Our starting design is a minibinder of 73 residues, modelled against a PTS EIIB type-1 domain-containing protein. Every structure and binding outcome here is a computational estimate, and none has been measured.

The target sequence, which may be one domain of the protein: MGFFDKVKTAFNRPSATEISASASDQHDGKTAELIRVCLEALGGQENIAGPVQVAMTRVRVEVLNPERINREQLKASGLLGHMVIGDTVVHLLAGDQAAELAKGLQS

The starting design: SMSLKEVIKKVAKIFEEELGLPTWLGVSFVKDFYYNAGDRERARSNAEQLFKDAKVSEKIREKIIKILEELNN

This is the structural model for those sequences.
């Protein structure tokens, strides 16, 4: 059962929607918050160099100016881990959120 | 052949002790390779990109690759 199936089901069952919508809002809000915080910590969209890559639960991002990386903000972001490699490459361990995080960073 | 658990332990140890990288990155690296075994070129490309990013020496690359090959018997 995919994410869209859950949204469709919740939309068609209003009595369970109050709790499901609240939980869905928290989940969606946590994903949106993760994207926002990571994007800011990486120095903004303009600092992202080239394609954002996904390796299952991990996202690889290269940046133009590594001095704009806010490591403390990444540490506080809700990521399962992060690592700056070779100055300009950041690996973000995001678990099941990796694909959505990568999409948010790419846009 | 080696189990996924044994391969993870060996590669994560190399990441920490020889590369100065966190063990979770080694764990993620092996899991990406394992779950993409049906797409060997993509798994190889991901591994090569990480080796390039971290400037991993050829000696250590060969050591890691030999351990990963134990997953496929």
């Amino acid at each position: 059962m995919g994410f869209f199936d859950k949204v469709k089901t919740a939309f068609n069952r209003p009595s369970a929607t109050e709790i499901s919508a609240s939980a869905s809002d928290q989940h969606d809000g946590k994903t949106a918050e993760l994207i926002r915080v990571c994007l800011e910590a990486l120095g903004g969209q303009e600092n992202i160099a080239g394609p954002v890559q996904v390796a299952m639960t991990r996202v690889r991002v290269e940046v133009l100016n590594p001095e704009r990386i806010n490591r403390e903000q990444l540490k506080a972001s809700g990521l399962l881990g992060h690592m700056v490699i070779g100055d300009t490459v950041v690996h973000l361990l995001a678990g099941d959120q990796a694909a959505e995080l990568a999409k948010g960073l790419q846009s | 052949s080696m189990s996924l658990k044994e391969v993870i332990k060996k590669v994560a140890k190399i990441f920490e002790e020889e590369l100065g990288l966190p063990t979770w990155l080694g764990v993620s690296f092996v899991k990406d390779f394992y779950y993409n075994a049906g797409d060997r070129e993509r798994a190889r490309s991901n591994a090569e990109q990480l080796f390039k990013d971290a400037k991993v020496s050829e000696k250590i690359r060969e050591k890691i690759i030999k351990i990963l090959e134990e997953l496929n018997n």

The binder sits against a set of target strands and a neighbouring loop. From a binder loop, L21 touches the target's I85 and P22 touches M83. On the binder's second helix, W24 lies across G81, H82, M83 and L93, while L25 meets R58 and H91. Further along, S28 hydrogen-bonds to R58, and D32 and Y35 rest on the target loop at A55 and M56, respectively. From the third helix, Q49 leans on the target's R60, and D53 forms a salt bridge with that arginine while touching V89.

We compare each candidate with the parent sequence, meaning the best design up to that point.

## Candidate 1: E18N, Y35R, Q49E

We begin with a mutation in each helix. The binder's E18 has no lasting target contact, Y35 rests on the target's M56, and Q49 on R60.

The candidate ranks far worse. E49 makes a salt bridge with R60 and a hydrogen bond to Q53, R35 still touches M56, and N18 stays out of contact. Losing the aromatic ring beside methionine may be costly, but we cannot separate the mutations. An attractive new salt bridge is no guarantee of a better design.

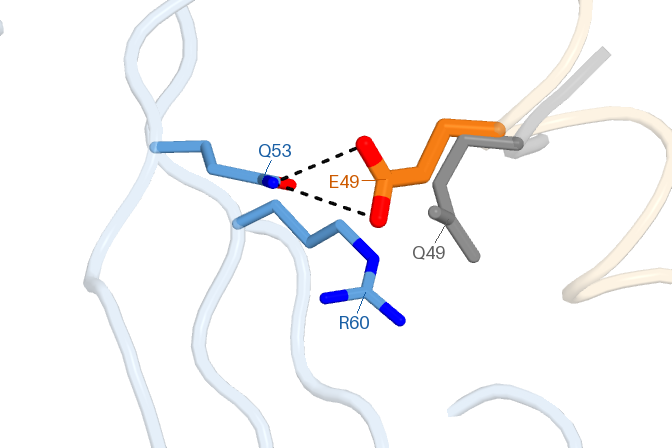
Q49E beside the target's Q53 and R60, with the old side chain in gray, the new one in orange and target residues in blue. Throughout, dashed lines are the polar contacts of just the one model drawn; only those that persist from model to model count as bonds in the text.

## Candidate 2: A54E

A54, on the binder's third helix, just grazes the target's I85. Here it becomes glutamate.

By the model, this version is far less likely to bind, and no reliable pose emerges. A plausible reading is that a charged group is poorly tolerated against a hydrophobic isoleucine.

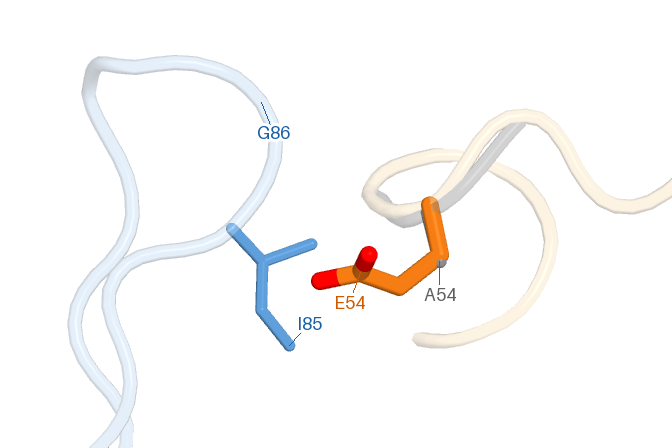
A54E laid onto the earlier design's pose, near the target's I85 and G86.

## Candidate 3: Y35F, G38D, L50I

The binder's Y35 lies on the target's M56, G38 sits in a loop without steady contact, and L50 brushes I85 and H91.

Together these mutations underperform badly in silico. F35 keeps M56, D38 finds no partner, and I50 grazes R58 and H91. The binder's W24 and S28 even gain packing, so the contacts do not explain the drop. Replacing a flexible loop glycine or putting a beta-branched residue in a helix could strain the binder, though neither is tested alone.

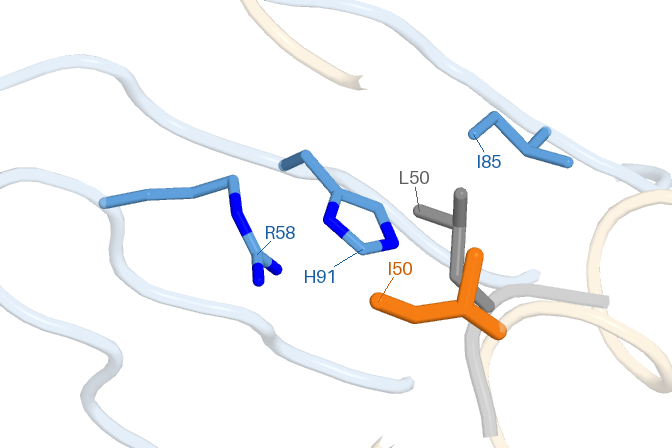
L50I with the target's R58, I85 and H91.

## Candidate 4: A54L

Now the binder's A54, in faint contact with the target's I85, becomes leucine.

The candidate comes out behind in the prediction. L54 does pack against I85, but the pose shifts. The binder's D32 and N46 gain hydrogen bonds to the backbone of M56 and V54, and D53 gains one to H91, while L25 loses H91. Perhaps this parent can make room for leucine only through an unfavorable adjustment.

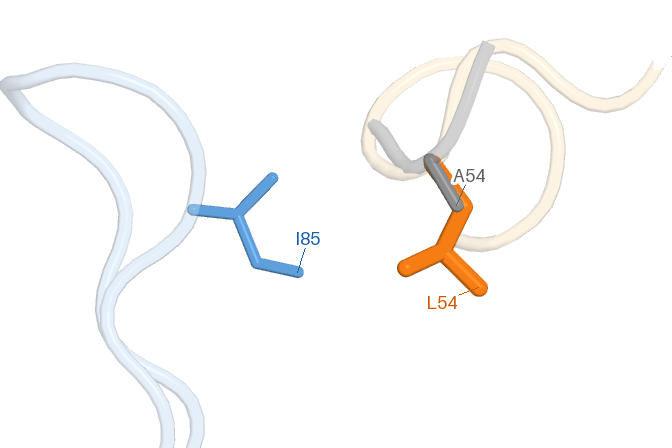
A54L beside the target's I85, with the old binder laid onto the new pose.

## Candidate 5: K9E, K10E, F29L

K9 and K10, on the binder's first helix, have no steady contact with the target. F29, on the second, only skims the target's R58.

This combination ranks better and becomes the parent sequence. The glutamates make no lasting contact, and L29 still only skims R58. The gains lie elsewhere: the binder's W24 now packs on H91, L25 on M83 and S28 on R58. The smaller leucine may let the helix settle, or the added negative charge may suit a site bearing R58 and R60. The credit belongs to the group.

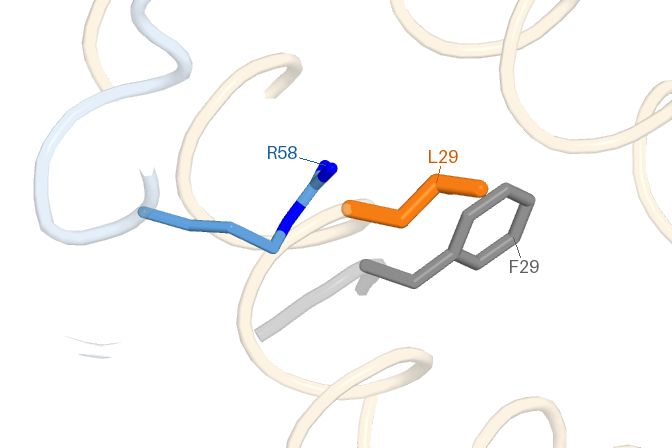
F29L next to the target's R58.

## Candidate 6: L21S, W24Y, D32S

In this parent, the binder's L21 lightly touches the target's M83 and D32 rests on A55. W24 spans G81, H82, M83, H91 and L93.

The result is predicted to bind far more weakly, and the model cannot place it with confidence. All these side chains get smaller. We might suspect the loss of tryptophan's broad surface, but the serines could contribute too.

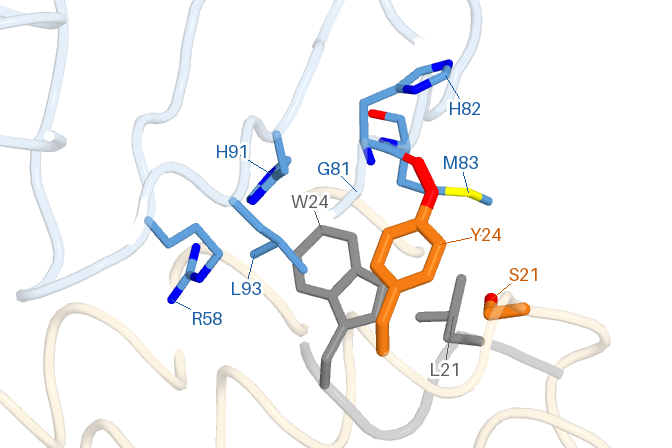
W24Y and L21S with the target's R58, G81, H82, M83, H91 and L93.

## Candidate 7: A54L

We meet A54L again, now in a parent carrying E9, E10 and L29. The binder's alanine still only grazes the target's I85.

Here it outperforms the parent in silico, and we carry it forward. L54 packs against I85, as does D53, and D32 hydrogen-bonds to the backbone of M56. Meanwhile L25 loosens from M83 and H91, and D53 from V89. This background seems to accommodate the hydrophobic contact without the earlier shift in pose. The same mutation can have opposite effects in different parents.

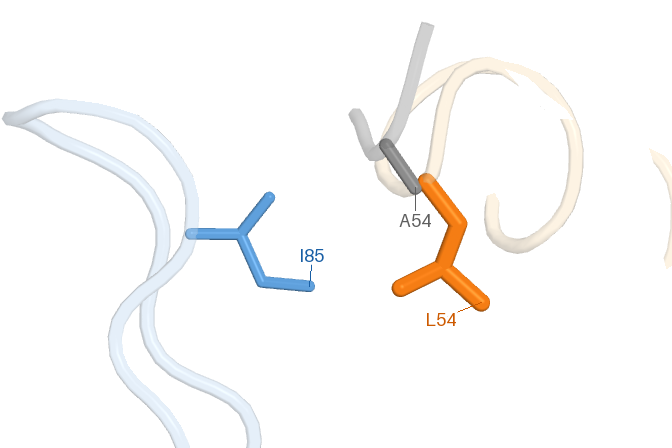
A54L and the target's I85.

## Candidate 8: P22N, L25I, L29F

The binder's loop residue P22 sits on the target's M83. In the helix that follows, L25 brushes R58, M83 and H91, and L29 brushes R58.

This candidate falls far behind in the prediction, with no dependable pose. Removing a rigid proline, adding beta branching and restoring the bulky phenylalanine could each disturb the helix carrying W24. We cannot tell their shares from this result.

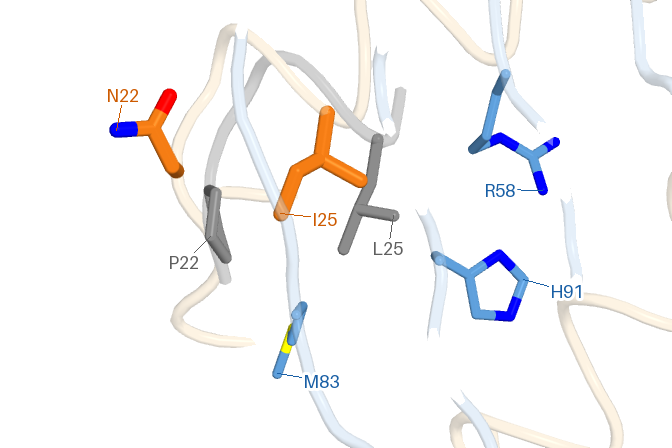
L25I and P22N laid onto the earlier design's pose, with the target's R58, M83 and H91.

## Candidate 9: W24F

This mutation keeps position 24 aromatic. The binder's tryptophan covers the target's G81, H82, M83, H91 and L93.

The phenylalanine version ranks far worse. Of that patch, F24 holds only L93. Further along the helix, S28 loses its packing on R58 and D32 its packing on M56. A single ring appears too small to span this surface, which also fits the result for the tyrosine-containing candidate.

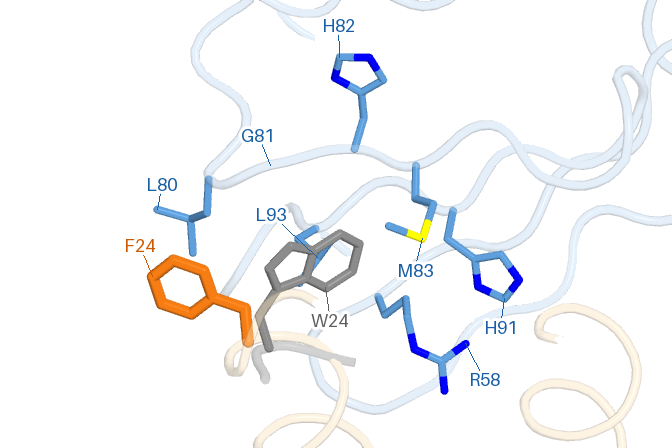
W24F among the target's R58, L80, G81, H82, M83, H91 and L93.

## Candidate 10: L54T

The binder's L54, packed against the target's I85, becomes the smaller, more polar threonine.

The prediction is essentially unchanged, and the parent keeps its leucine. T54 only grazes I85, while the binder's L25 regains H91, which may compensate. Tight packing at position 54 thus seems optional among these uncharged side chains.

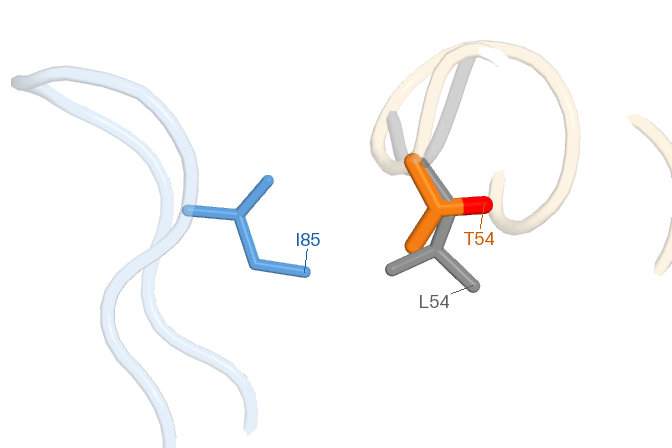
L54T beside the target's I85.

## Candidate 11: R42Y, L50N, D53R

These mutations all lie on the binder's third helix. R42 brushes the target's V54, and L50 packs on R58. D53 has a salt bridge with R60, a hydrogen bond to H91 and packing against I85.

The model finds this candidate far less likely to bind, and places it differently. Y42 meets K75 and hydrogen-bonds to H82, while N50 meets M83 and the H82 backbone. R53 contacts H91 and L93, but sits near the like-charged R58. The charge reversal is a natural suspect, since it removes the salt bridge, although it does not come alone.

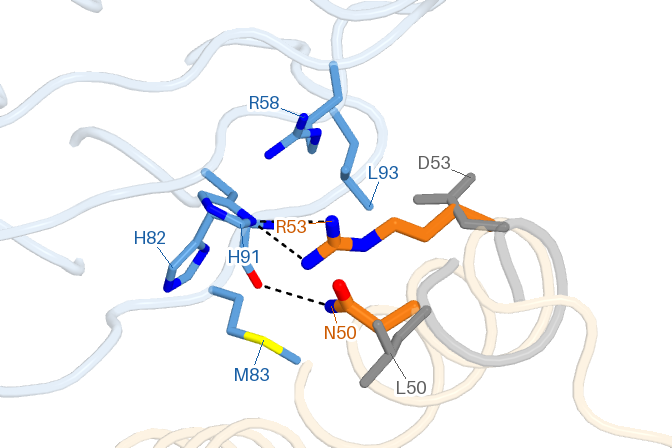
D53R and L50N with the target's R58, H82, M83, H91 and L93, the old binder laid onto the new pose.

## Candidate 12: P22N

Now we see P22N by itself. The binder's proline lies against the target's M83, just ahead of the second helix.

Predicted binding is much weaker. N22 barely reaches M83, and although the binder's L25 gains M83 and H91, that does not make up the difference. Proline probably supplies both a nonpolar surface for methionine and a rigid lead-in to W24. This mutation may also account for much of candidate 8's loss.

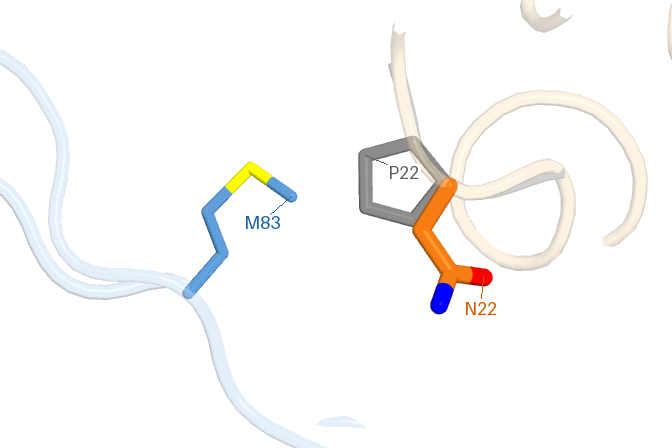
P22N near the target's M83, with the old binder laid onto the new pose.

## Candidate 13: K31P

K31, within the binder's second helix, has only a glancing contact with the target's M56. It becomes proline.

The candidate comes out ahead in the prediction and is the new parent sequence. P31 packs against M56, while D32 gives up its packing there. The binder's L25 gains M83, L50 gains H91 and D53 gains V89. Proline often disrupts helices, but here its compact nonpolar ring seems to suit methionine, and a small bend might help seat the rest.

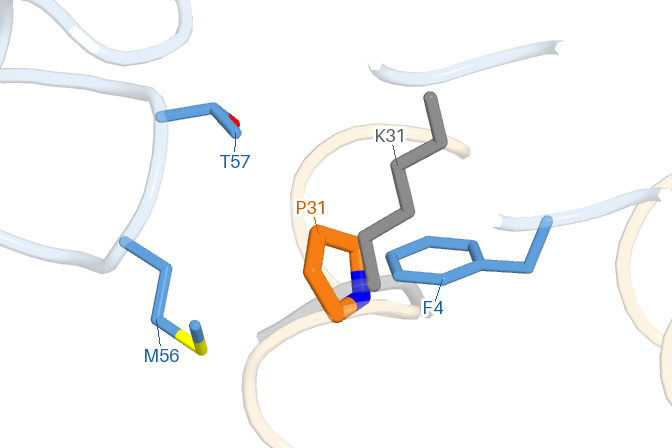
K31P with the target's F4, M56 and T57, the old binder laid onto the new pose.

## Candidate 14: D53W

The binder's D53 pairs with the target's R60, hydrogen-bonds to H91 and touches I85 and V89. We swap in tryptophan alone.

It underperforms by a wide margin in silico. The binder adopts a different pose, with W53 against M56. As with arginine here, a large residue lacking negative charge accompanies a change of pose, suggesting that the small carboxylate helps fix the binder's orientation.

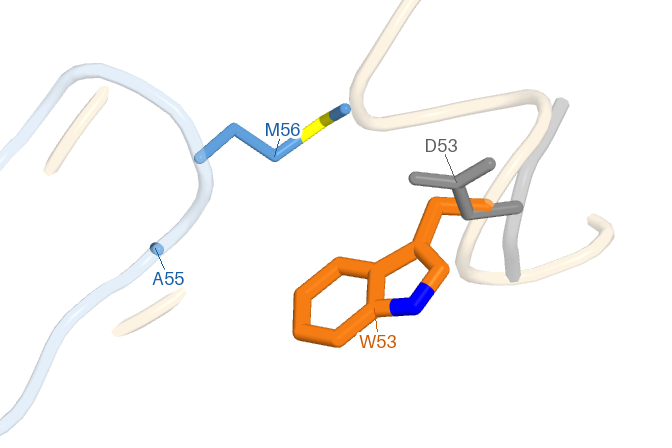
W53 replacing D53 near the target's A55 and M56, with the old binder laid onto the new pose.

## Candidate 15: P31E

The binder's P31, resting on the target's M56, becomes glutamate.

This version is predicted to bind more weakly. E31 only brushes M56 and T57. The binder's L25 loses M83 and L50 loses H91, although L21 gains M83 and W24 gains R58. Both lysine and glutamate trail proline, so shape and nonpolar contact probably matter more here than the sign of the charge.

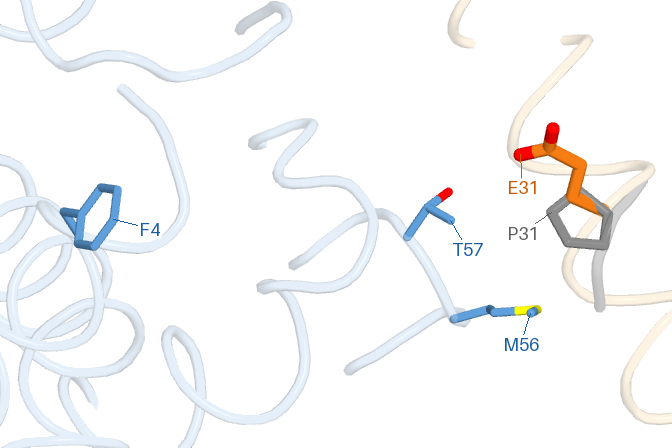
P31E beside the target's F4, M56 and T57.

## Candidate 16: N36A

N36, in the loop after the binder's second helix, lightly touches the target's M56. It is trimmed to alanine.

The two designs rank about level, so the parent stays. A36 makes no lasting contact, and the binder's D53 slips off V89. Neither contact appears to contribute much.

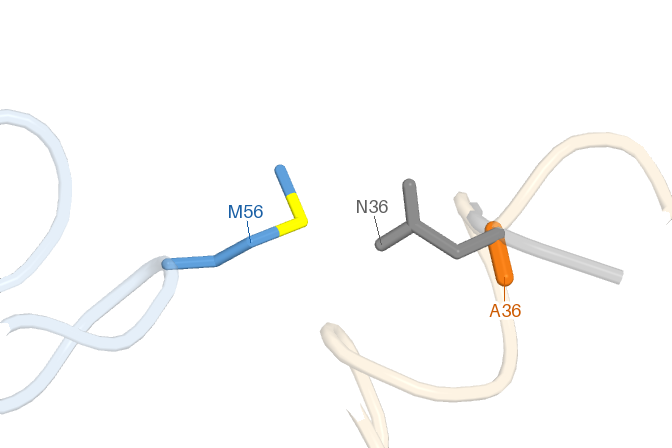
N36A near the target's M56.

## Candidate 17: K5E

This mutation reverses the charge of K5, on the binder's first helix, which has no steady target contact.

By the model, binding is about as likely as before, and we keep the lysine. E5 also finds no partner, and D53 again loses the target's V89. Extra negative charge on this helix is evidently not an automatic benefit.

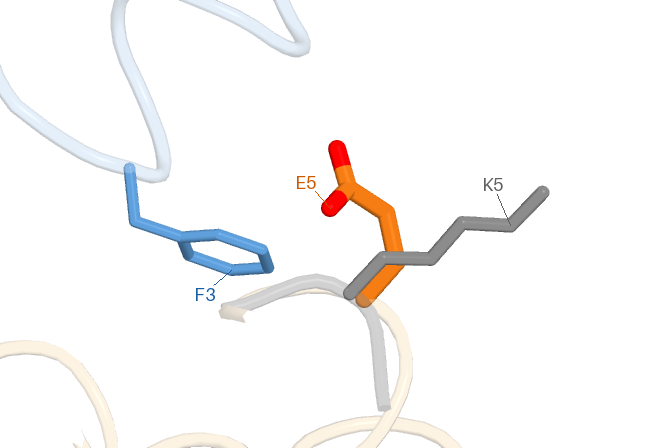
K5E with the target's F3.

## Candidate 18: V30A

V30 sits on the binder's second helix without a lasting target contact, and here it shrinks to alanine.

The candidate performs much like the parent in silico and is not carried forward. A30 grazes the target's F3, and the binder's D53 loses V89. This position seems peripheral enough to accept either small nonpolar residue.

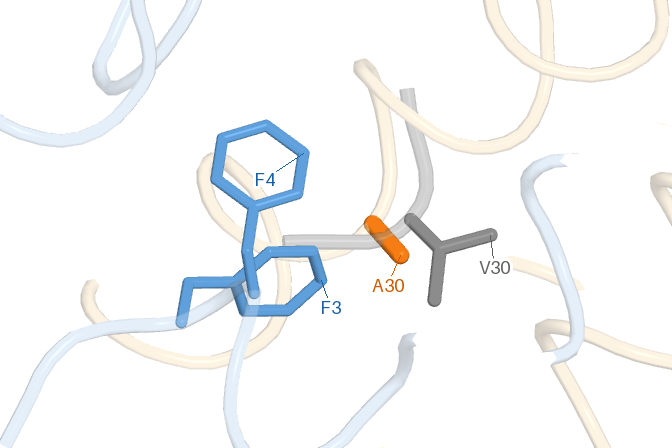
V30A near the target's F3 and F4.

## The resulting design

The best design overall is candidate 13, carrying K9E, K10E, F29L, K31P and A54L. It ranks far better than the start, and its interface is predicted with confidence.

Its sequence: SMSLKEVIEEVAKIFEEELGLPTWLGVSLVPDFYYNAGDRERARSNAEQLFKDLKVSEKIREKIIKILEELNN

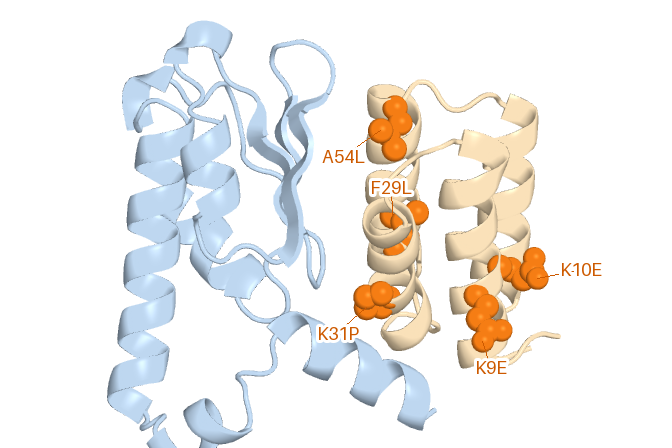
The whole final complex, with the target in pale blue, the binder in pale orange and side chains that differ from the start as orange spheres.

So what does this target want? The predictions favor a broad aromatic side chain, tryptophan, at binder position 24, covering the target's G81, H82, M83, H91 and L93. They also favor a small acidic residue at 53, where aspartate pairs with R60 and hydrogen-bonds to H91. The target's methionines are best met by compact nonpolar rings, with P22 on M83 and P31 on M56. Beside I85, position 54 takes leucine or threonine about equally, though leucine's benefit depends on the background.

Other contacts complete the modelled interface, with their individual worth untested. The binder's S28 hydrogen-bonds to R58 and D32 to the M56 backbone, while L25 packs on M83, Q49 on R60 and L50 on H91. L4, I8, Y34 and Y35 gather around the target's F4, with I8 also reaching F3 and Y35 reaching M56.

The predictions argue against a smaller ring at 24, asparagine at 22, long charged side chains at 31, a bulky replacement at 53 and glutamate at 54. They leave room for variation at 5, 30 and 36, and favor keeping E9, E10 and L29 as a set.